The target is acidic phospholipase A2 2 from Tropidechis carinatus.

Target sequence: NLYQFGNMIQCANHGRRPTRHYMDYGCYCGKGGSGTPVDELDRCCQTHDDCYGEAEKLPACNYMMSGPYYNTYSYECNDGELTCKDNNDECKAFICNCDRTAAICFARAPYNDANWNIDTKTRC

Starting binder sequence: MSKLTKEQEKALDKLYDEIMKESGGKITEDQPFLTKENIENNFELFLAQLGDNLSEEELLEEFSNMVLDEFKRVFKKSQ

Predicted structure:
Amino acid sequence: NLYQFGNMIQCANHGRRPTRHYMDYGCYCGKGGSGTPVDELDRCCQTHDDCYGEAEKLPACNYMMSGPYYNTYSYECNDGELTCKDNNDECKAFICNCDRTAAICFARAPYNDANWNIDTKTRC
Amino acid sequence: MSKLTKEQEKALDKLYDEIMKESGGKITEDQPFLTKENIENNFELFLAQLGDNLSEEELLEEFSNMVLDEFKRVFKKSQ
């Protein structure tokens, strides 16, 4: 779920950057998305948005609260290392992997302050 | 400094107090994702993703459910 995704972001970056810094960044980080990603971090977000879109189409994600925002999966954070556990059903495992991949991507990508809170109406 | 309203901060404080009560005050460094600061930071993510789709009452209810689900998942493991 989204709470767990926020925890994964903090896990992968070892708490060095608040989760809010990844909200409203570039064209894809945060709400919605369009246009060409502005940098590597924005590409991480585009991929995550696409991954959630695929989860919504999965036949296995067809039960109450199975959507990528709400579905509670099983994961661990061990010294910055994220693991999606084996006791997830197919839907939870897919969503968990979407979030894990994004959190790792965010931690590796350079962060450019100039790309936070851009005018998406004109630049995306 | 949080971008949250005073009403939102108060609601999240109550959620944190419930977790502390249910855990018997046993939230530790091994559960860093259940601190008051982390709960507030993750609510900002929630607002960014769902804030236009849900009422404030719905946002707080759904977020609280997610936090309590995570609490139950990790606290049971630590016992």

All structures and binding effects described here were predicted by computation, and none was measured.

The first mutant, Met66→Ile in the binder's fourth helix, was expected to be a stronger binder than the starting design and became the running best. Methionine had rested against the target's Asn1 and Tyr70. Isoleucine kept those contacts, reached Leu2 and Tyr3, and formed a backbone hydrogen bond to Asn1. The shorter side chain may have fitted more easily against the target's N-terminus.

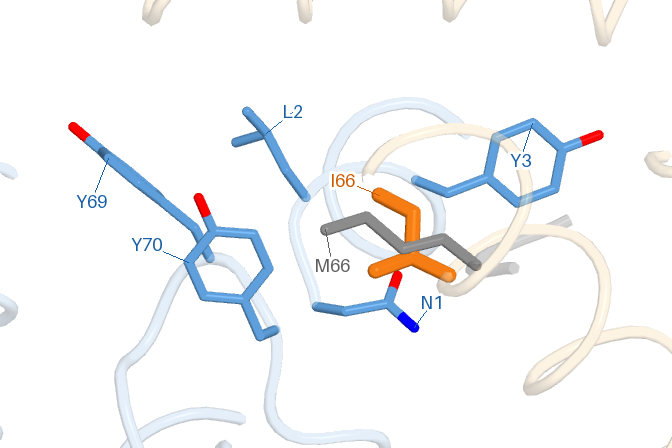
Met66→Ile, with the old side chain in gray, the new one in orange, and target residues Asn1, Leu2, Tyr3, Tyr69 and Tyr70 in blue. Dashes in these pictures mark polar contacts in a single prediction; only those that persist from model to model count as bonds in the text.

Phe33→Ser, in a binder loop, was expected to reduce affinity and was not kept. The phenyl ring had lain against the target's Asn7, Cys11 and Cys77, whereas serine retained only the backbone hydrogen bond to Tyr3. A small polar side chain probably left that patch uncovered.

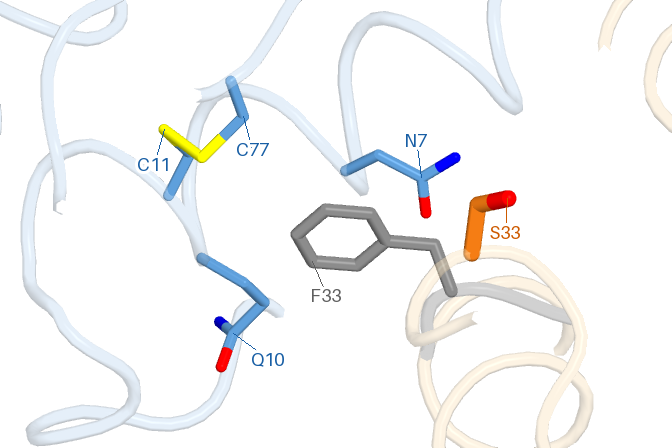
Phe33→Ser beside target residues Asn7, Gln10, Cys11 and Cys77.

Ile66→Ser left predicted affinity about unchanged, so isoleucine stayed. Serine touched only the target's Asn1, while the binder's Phe46 picked up target Tyr3, and binder Leu50 picked up target Leu2 and Tyr70. These neighbors may have compensated, and isoleucine's broader contacts appeared dispensable.

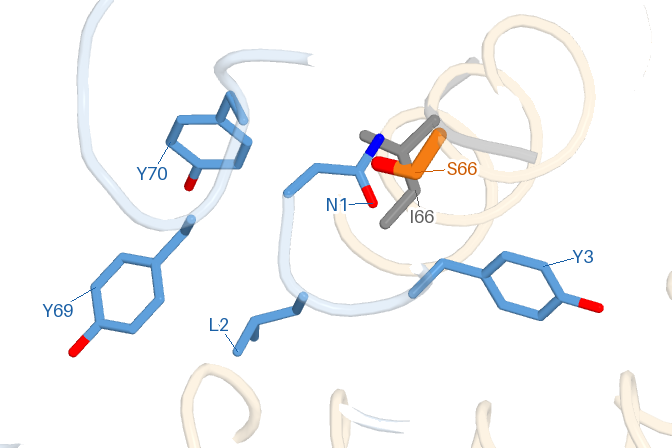
Ile66→Ser with the target's Asn1, Leu2, Tyr3 and Tyr70.

Phe33→Ile was disfavored by the calculation and set aside. Isoleucine preserved the backbone hydrogen bond to the target's Tyr3 and the contact with Asn7, but reached neither Cys11 nor Cys77. Hydrophobicity alone seemed unable to replace a broad, flat ring.

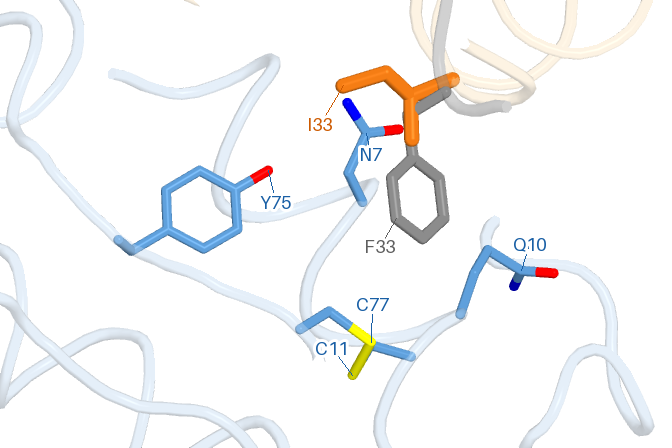
Phe33→Ile near target residues Asn7, Gln10, Cys11, Tyr75 and Cys77.

The Arg73→Asn mutant, altered in the fourth helix, was expected to be a far weaker binder and was dropped. Arginine had stretched along the target's Ser74 and Tyr75, hydrogen bonding to the backbone of Tyr73 and Tyr75. Asparagine made no lasting contact. Although it too can donate hydrogen bonds, it was presumably too short to reach this backbone.

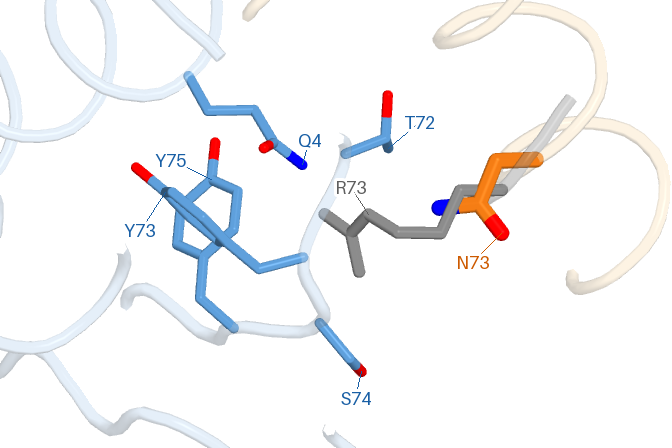
Arg73→Asn with target residues Thr72, Tyr73, Ser74 and Tyr75.

Ile66→Ala was neither favored nor disfavored by the calculation, and the running best stood. Alanine only grazed the target's Asn1 and Tyr3, and the binder's Phe46 again gained contact with that tyrosine. Since both alanine and serine matched isoleucine, the earlier gain probably owed more to removing methionine than to isoleucine's added contacts.

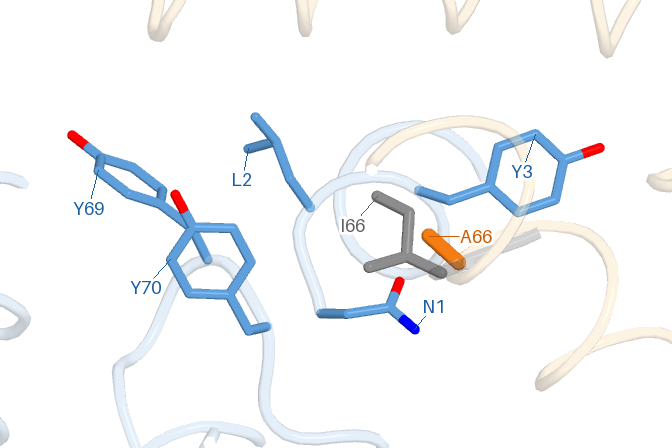
Ile66→Ala beside the target's Asn1, Leu2, Tyr3 and Tyr70.

Glu62→Gly, Glu70→Asp and Lys77→Glu, made together in the fourth helix, were expected to enhance affinity, and all three entered the running best. Glycine gave up a hydrogen bond to the target's Tyr70 and hardly met that residue. Aspartate stayed against the target's Tyr3 and Gln4, keeping the hydrogen bond to Gln4 but losing the one to Tyr75. At binder position 77, lysine had placed a positive charge near the target's Lys85; glutamate formed a salt bridge with it and preserved a hydrogen bond to target Ser74. Turning repulsion into attraction was a plausible source of the gain, but no substitution was tested alone, so none could be credited.

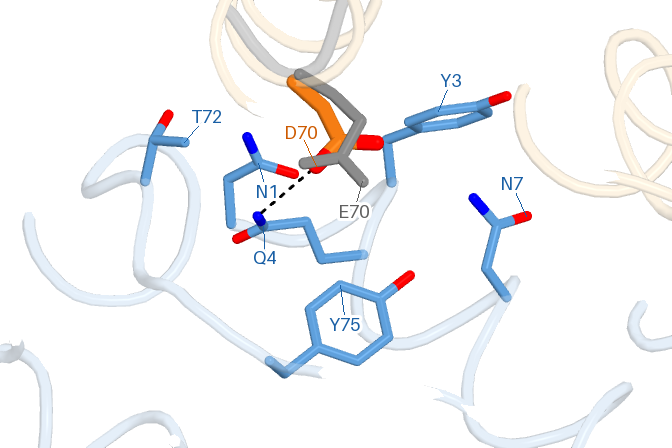
Glu70→Asp among target residues Asn1, Tyr3, Gln4, Asn7, Thr72 and Tyr75.

Phe33→Tyr made little difference to predicted affinity and was not carried forward. In the running best, phenylalanine now sat against the target's Gln10, Cys11 and Cys77. Tyrosine held on to Gln10 and Cys11, suggesting that an aromatic ring mattered more than the particular contact with Cys77.

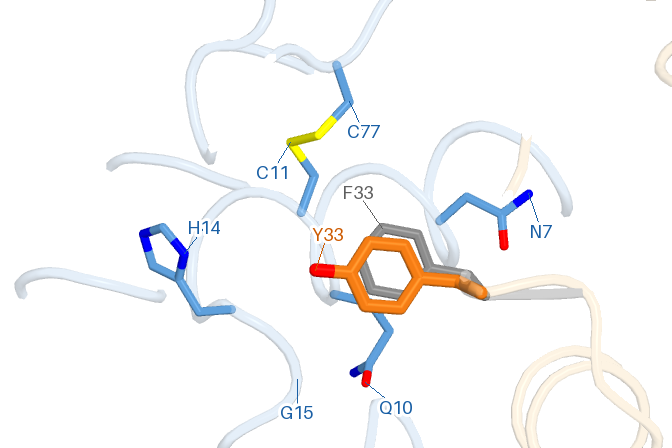
Phe33→Tyr with the target's Asn7, Gln10, Cys11, His14, Gly15 and Cys77.

The combination of Leu50→Tyr in the third helix with Val67→Trp and Asp70→Asn in the fourth was strongly disfavored by the calculation and discarded. Leucine had contacted the target's Tyr69 and Tyr70, valine its Tyr3, and aspartate its Tyr3 and Gln4. The mutant could not be placed reliably on the target, so its contacts offered no explanation. The larger rings may have crowded the interface, but the loss could not be assigned to any one substitution.

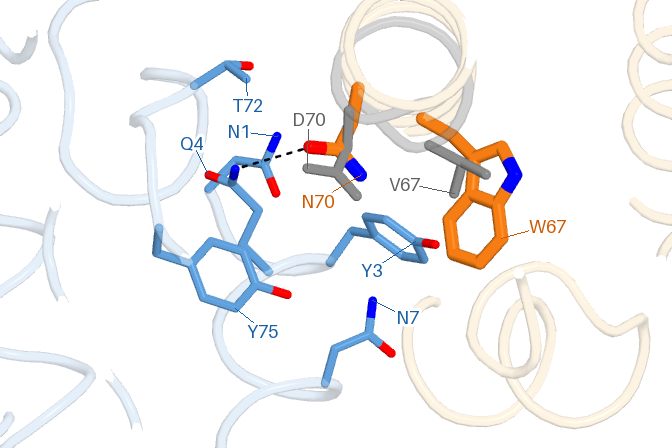
Asp70→Asn and Val67→Trp with target residues Asn1, Tyr3, Gln4 and Tyr75.

Phe33→Thr was expected to reduce affinity slightly, and phenylalanine remained. Threonine exchanged the ring's contacts with the target's Gln10, Cys11 and Cys77 for contact with Asn7 and a backbone hydrogen bond to Tyr3. This again fitted a preference for a ring, though the contacts did not explain why the penalty was milder than with isoleucine.

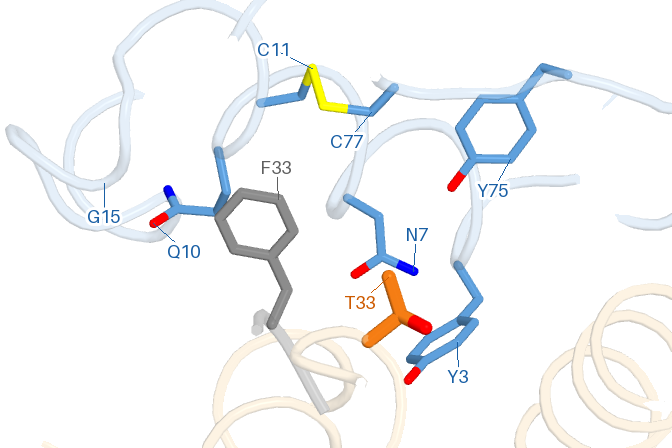
Phe33→Thr near the target's Tyr3, Asn7, Gln10, Cys11 and Cys77.

With Asn41→Asp in the third helix, the design was expected to be a slightly stronger binder, and it became the running best. Asparagine had hydrogen bonded to the target's Arg20; aspartate lay against that arginine and formed a salt bridge. The two side chains are nearly the same size, so the added negative charge was the likely benefit.

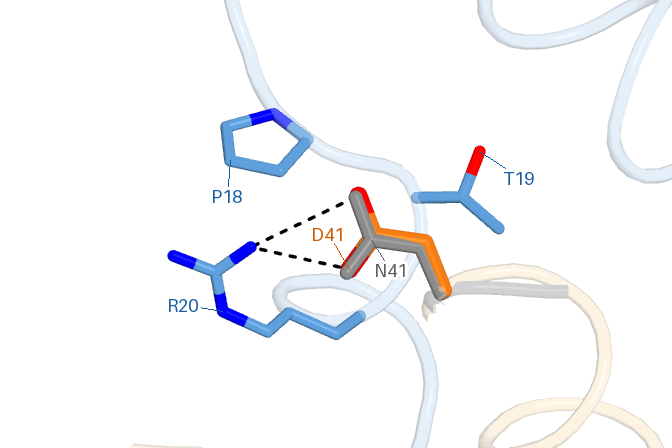
Asn41→Asp beside target residues Pro18, Thr19 and Arg20.

Ala48→Tyr, also in the third helix, was expected to leave affinity much the same and was not adopted. Alanine had touched only the target's Met23. Tyrosine also reached Asp24, Gly30 and Lys31, with a hydrogen bond to Asp24. However, the binder's Asp41 and Glu44 no longer rested against target Arg20, and binder Leu45 lost target Thr19, so gains and losses may have canceled.

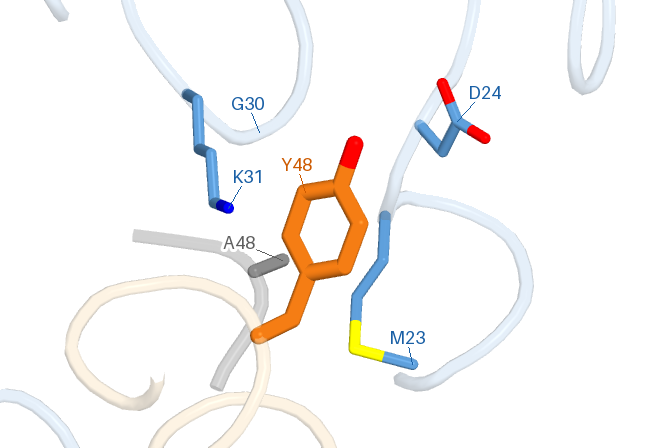
Ala48→Tyr with the target's Met23, Asp24, Gly30 and Lys31.

Phe33→Ile, repeated on the updated running best, was again expected to give a weaker binder and was not retained. Phenylalanine had covered the target's Gln10 and Cys11, while isoleucine found no stable contact. New hydrogen bonds elsewhere, from the binder's Gln31 and Asp41 to the target backbone, apparently did not make up the difference.

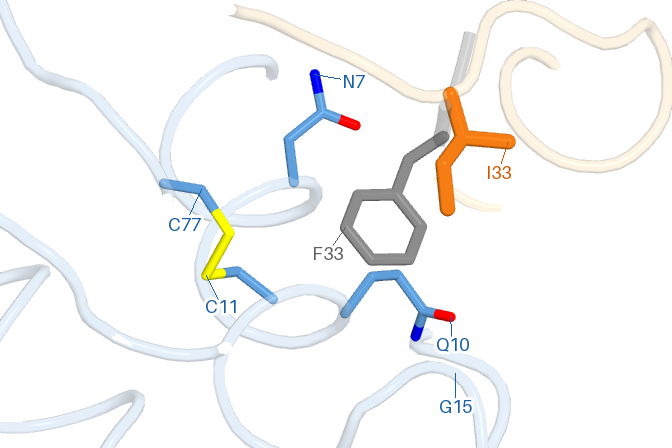
Phe33→Ile beside target residues Asn7, Gln10, Cys11, Gly15 and Cys77.

Ile66→Met, a return to the starting residue, was disfavored by the calculation, so isoleucine was kept. Methionine maintained the backbone hydrogen bond to the target's Asn1 and contact with Asn1, Leu2 and Tyr70, but lost Tyr3. Serine had lost Tyr3 without penalty, so the cost more likely came from accommodating methionine's long, flexible chain.

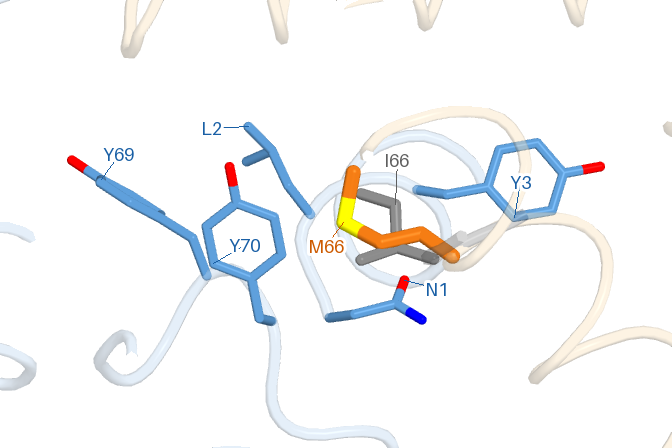
Ile66→Met among the target's Asn1, Leu2, Tyr3 and Tyr70.

Gln49→Lys, in the third helix, was expected to enhance affinity and joined the running best. Like glutamine, lysine lay against the target's Leu2, Gly30 and Tyr69 and hydrogen bonded to the Gly30 backbone. It traded a hydrogen bond to Tyr69 for a salt bridge with the target's Asp49. Its long chain probably suited the site by preserving the packing while bringing a positive charge to that carboxylate. A new salt bridge between binder Glu37 and target Arg20 may also have contributed.

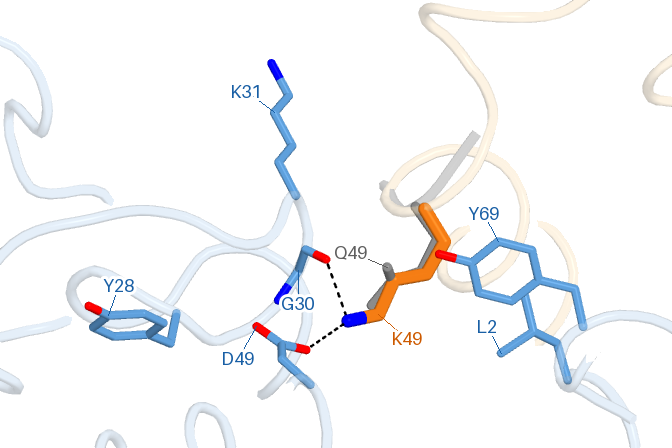
Gln49→Lys with target residues Leu2, Tyr28, Gly30, Lys31, Asp49 and Tyr69.

That mutant was the best design overall and was expected to be a far stronger binder than the start, with a confidently modelled interface. It carried Asn41→Asp, Gln49→Lys, Glu62→Gly, Met66→Ile, Glu70→Asp and Lys77→Glu.

Final binder sequence: MSKLTKEQEKALDKLYDEIMKESGGKITEDQPFLTKENIEDNFELFLAKLGDNLSEEELLEGFSNIVLDDFKRVFKESQ

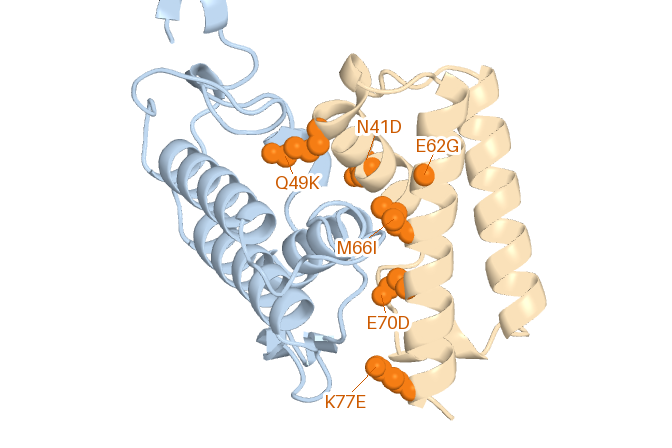
The final complex, with the target in pale blue, the binder in pale orange, and side chains that differ from the start as orange spheres.

Overall, the predictions favored a nonpolar center surrounded by complementary charges. The binder's Leu45, Phe46, Leu50, Phe63, Ile66 and Val67 together covered the target's Leu2, Tyr3, Met23, Tyr69 and Tyr70. Binder Asn38 and Asn42 hydrogen bonded to target Asn7, and binder Asp70 to target Gln4, although most of these positions were never varied alone. Single substitutions supported arginine at binder position 73 to reach the target backbone around Tyr75, an aromatic ring at 33 against target Gln10 and Cys11, lysine at 49 facing target Asp49 and, more modestly, aspartate at 41 facing target Arg20. Glutamate at 77, opposite target Lys85, was favored only as part of a combination.

Binder position 66 accepted isoleucine, alanine or serine, and tyrosine at 48 added contacts without predicted benefit. The calculations argued against methionine at 66 and the nonaromatic residues tried at 33, and most strongly against shortening the binder's Arg73 to asparagine or combining bulky rings at 50 and 67 with asparagine at 70.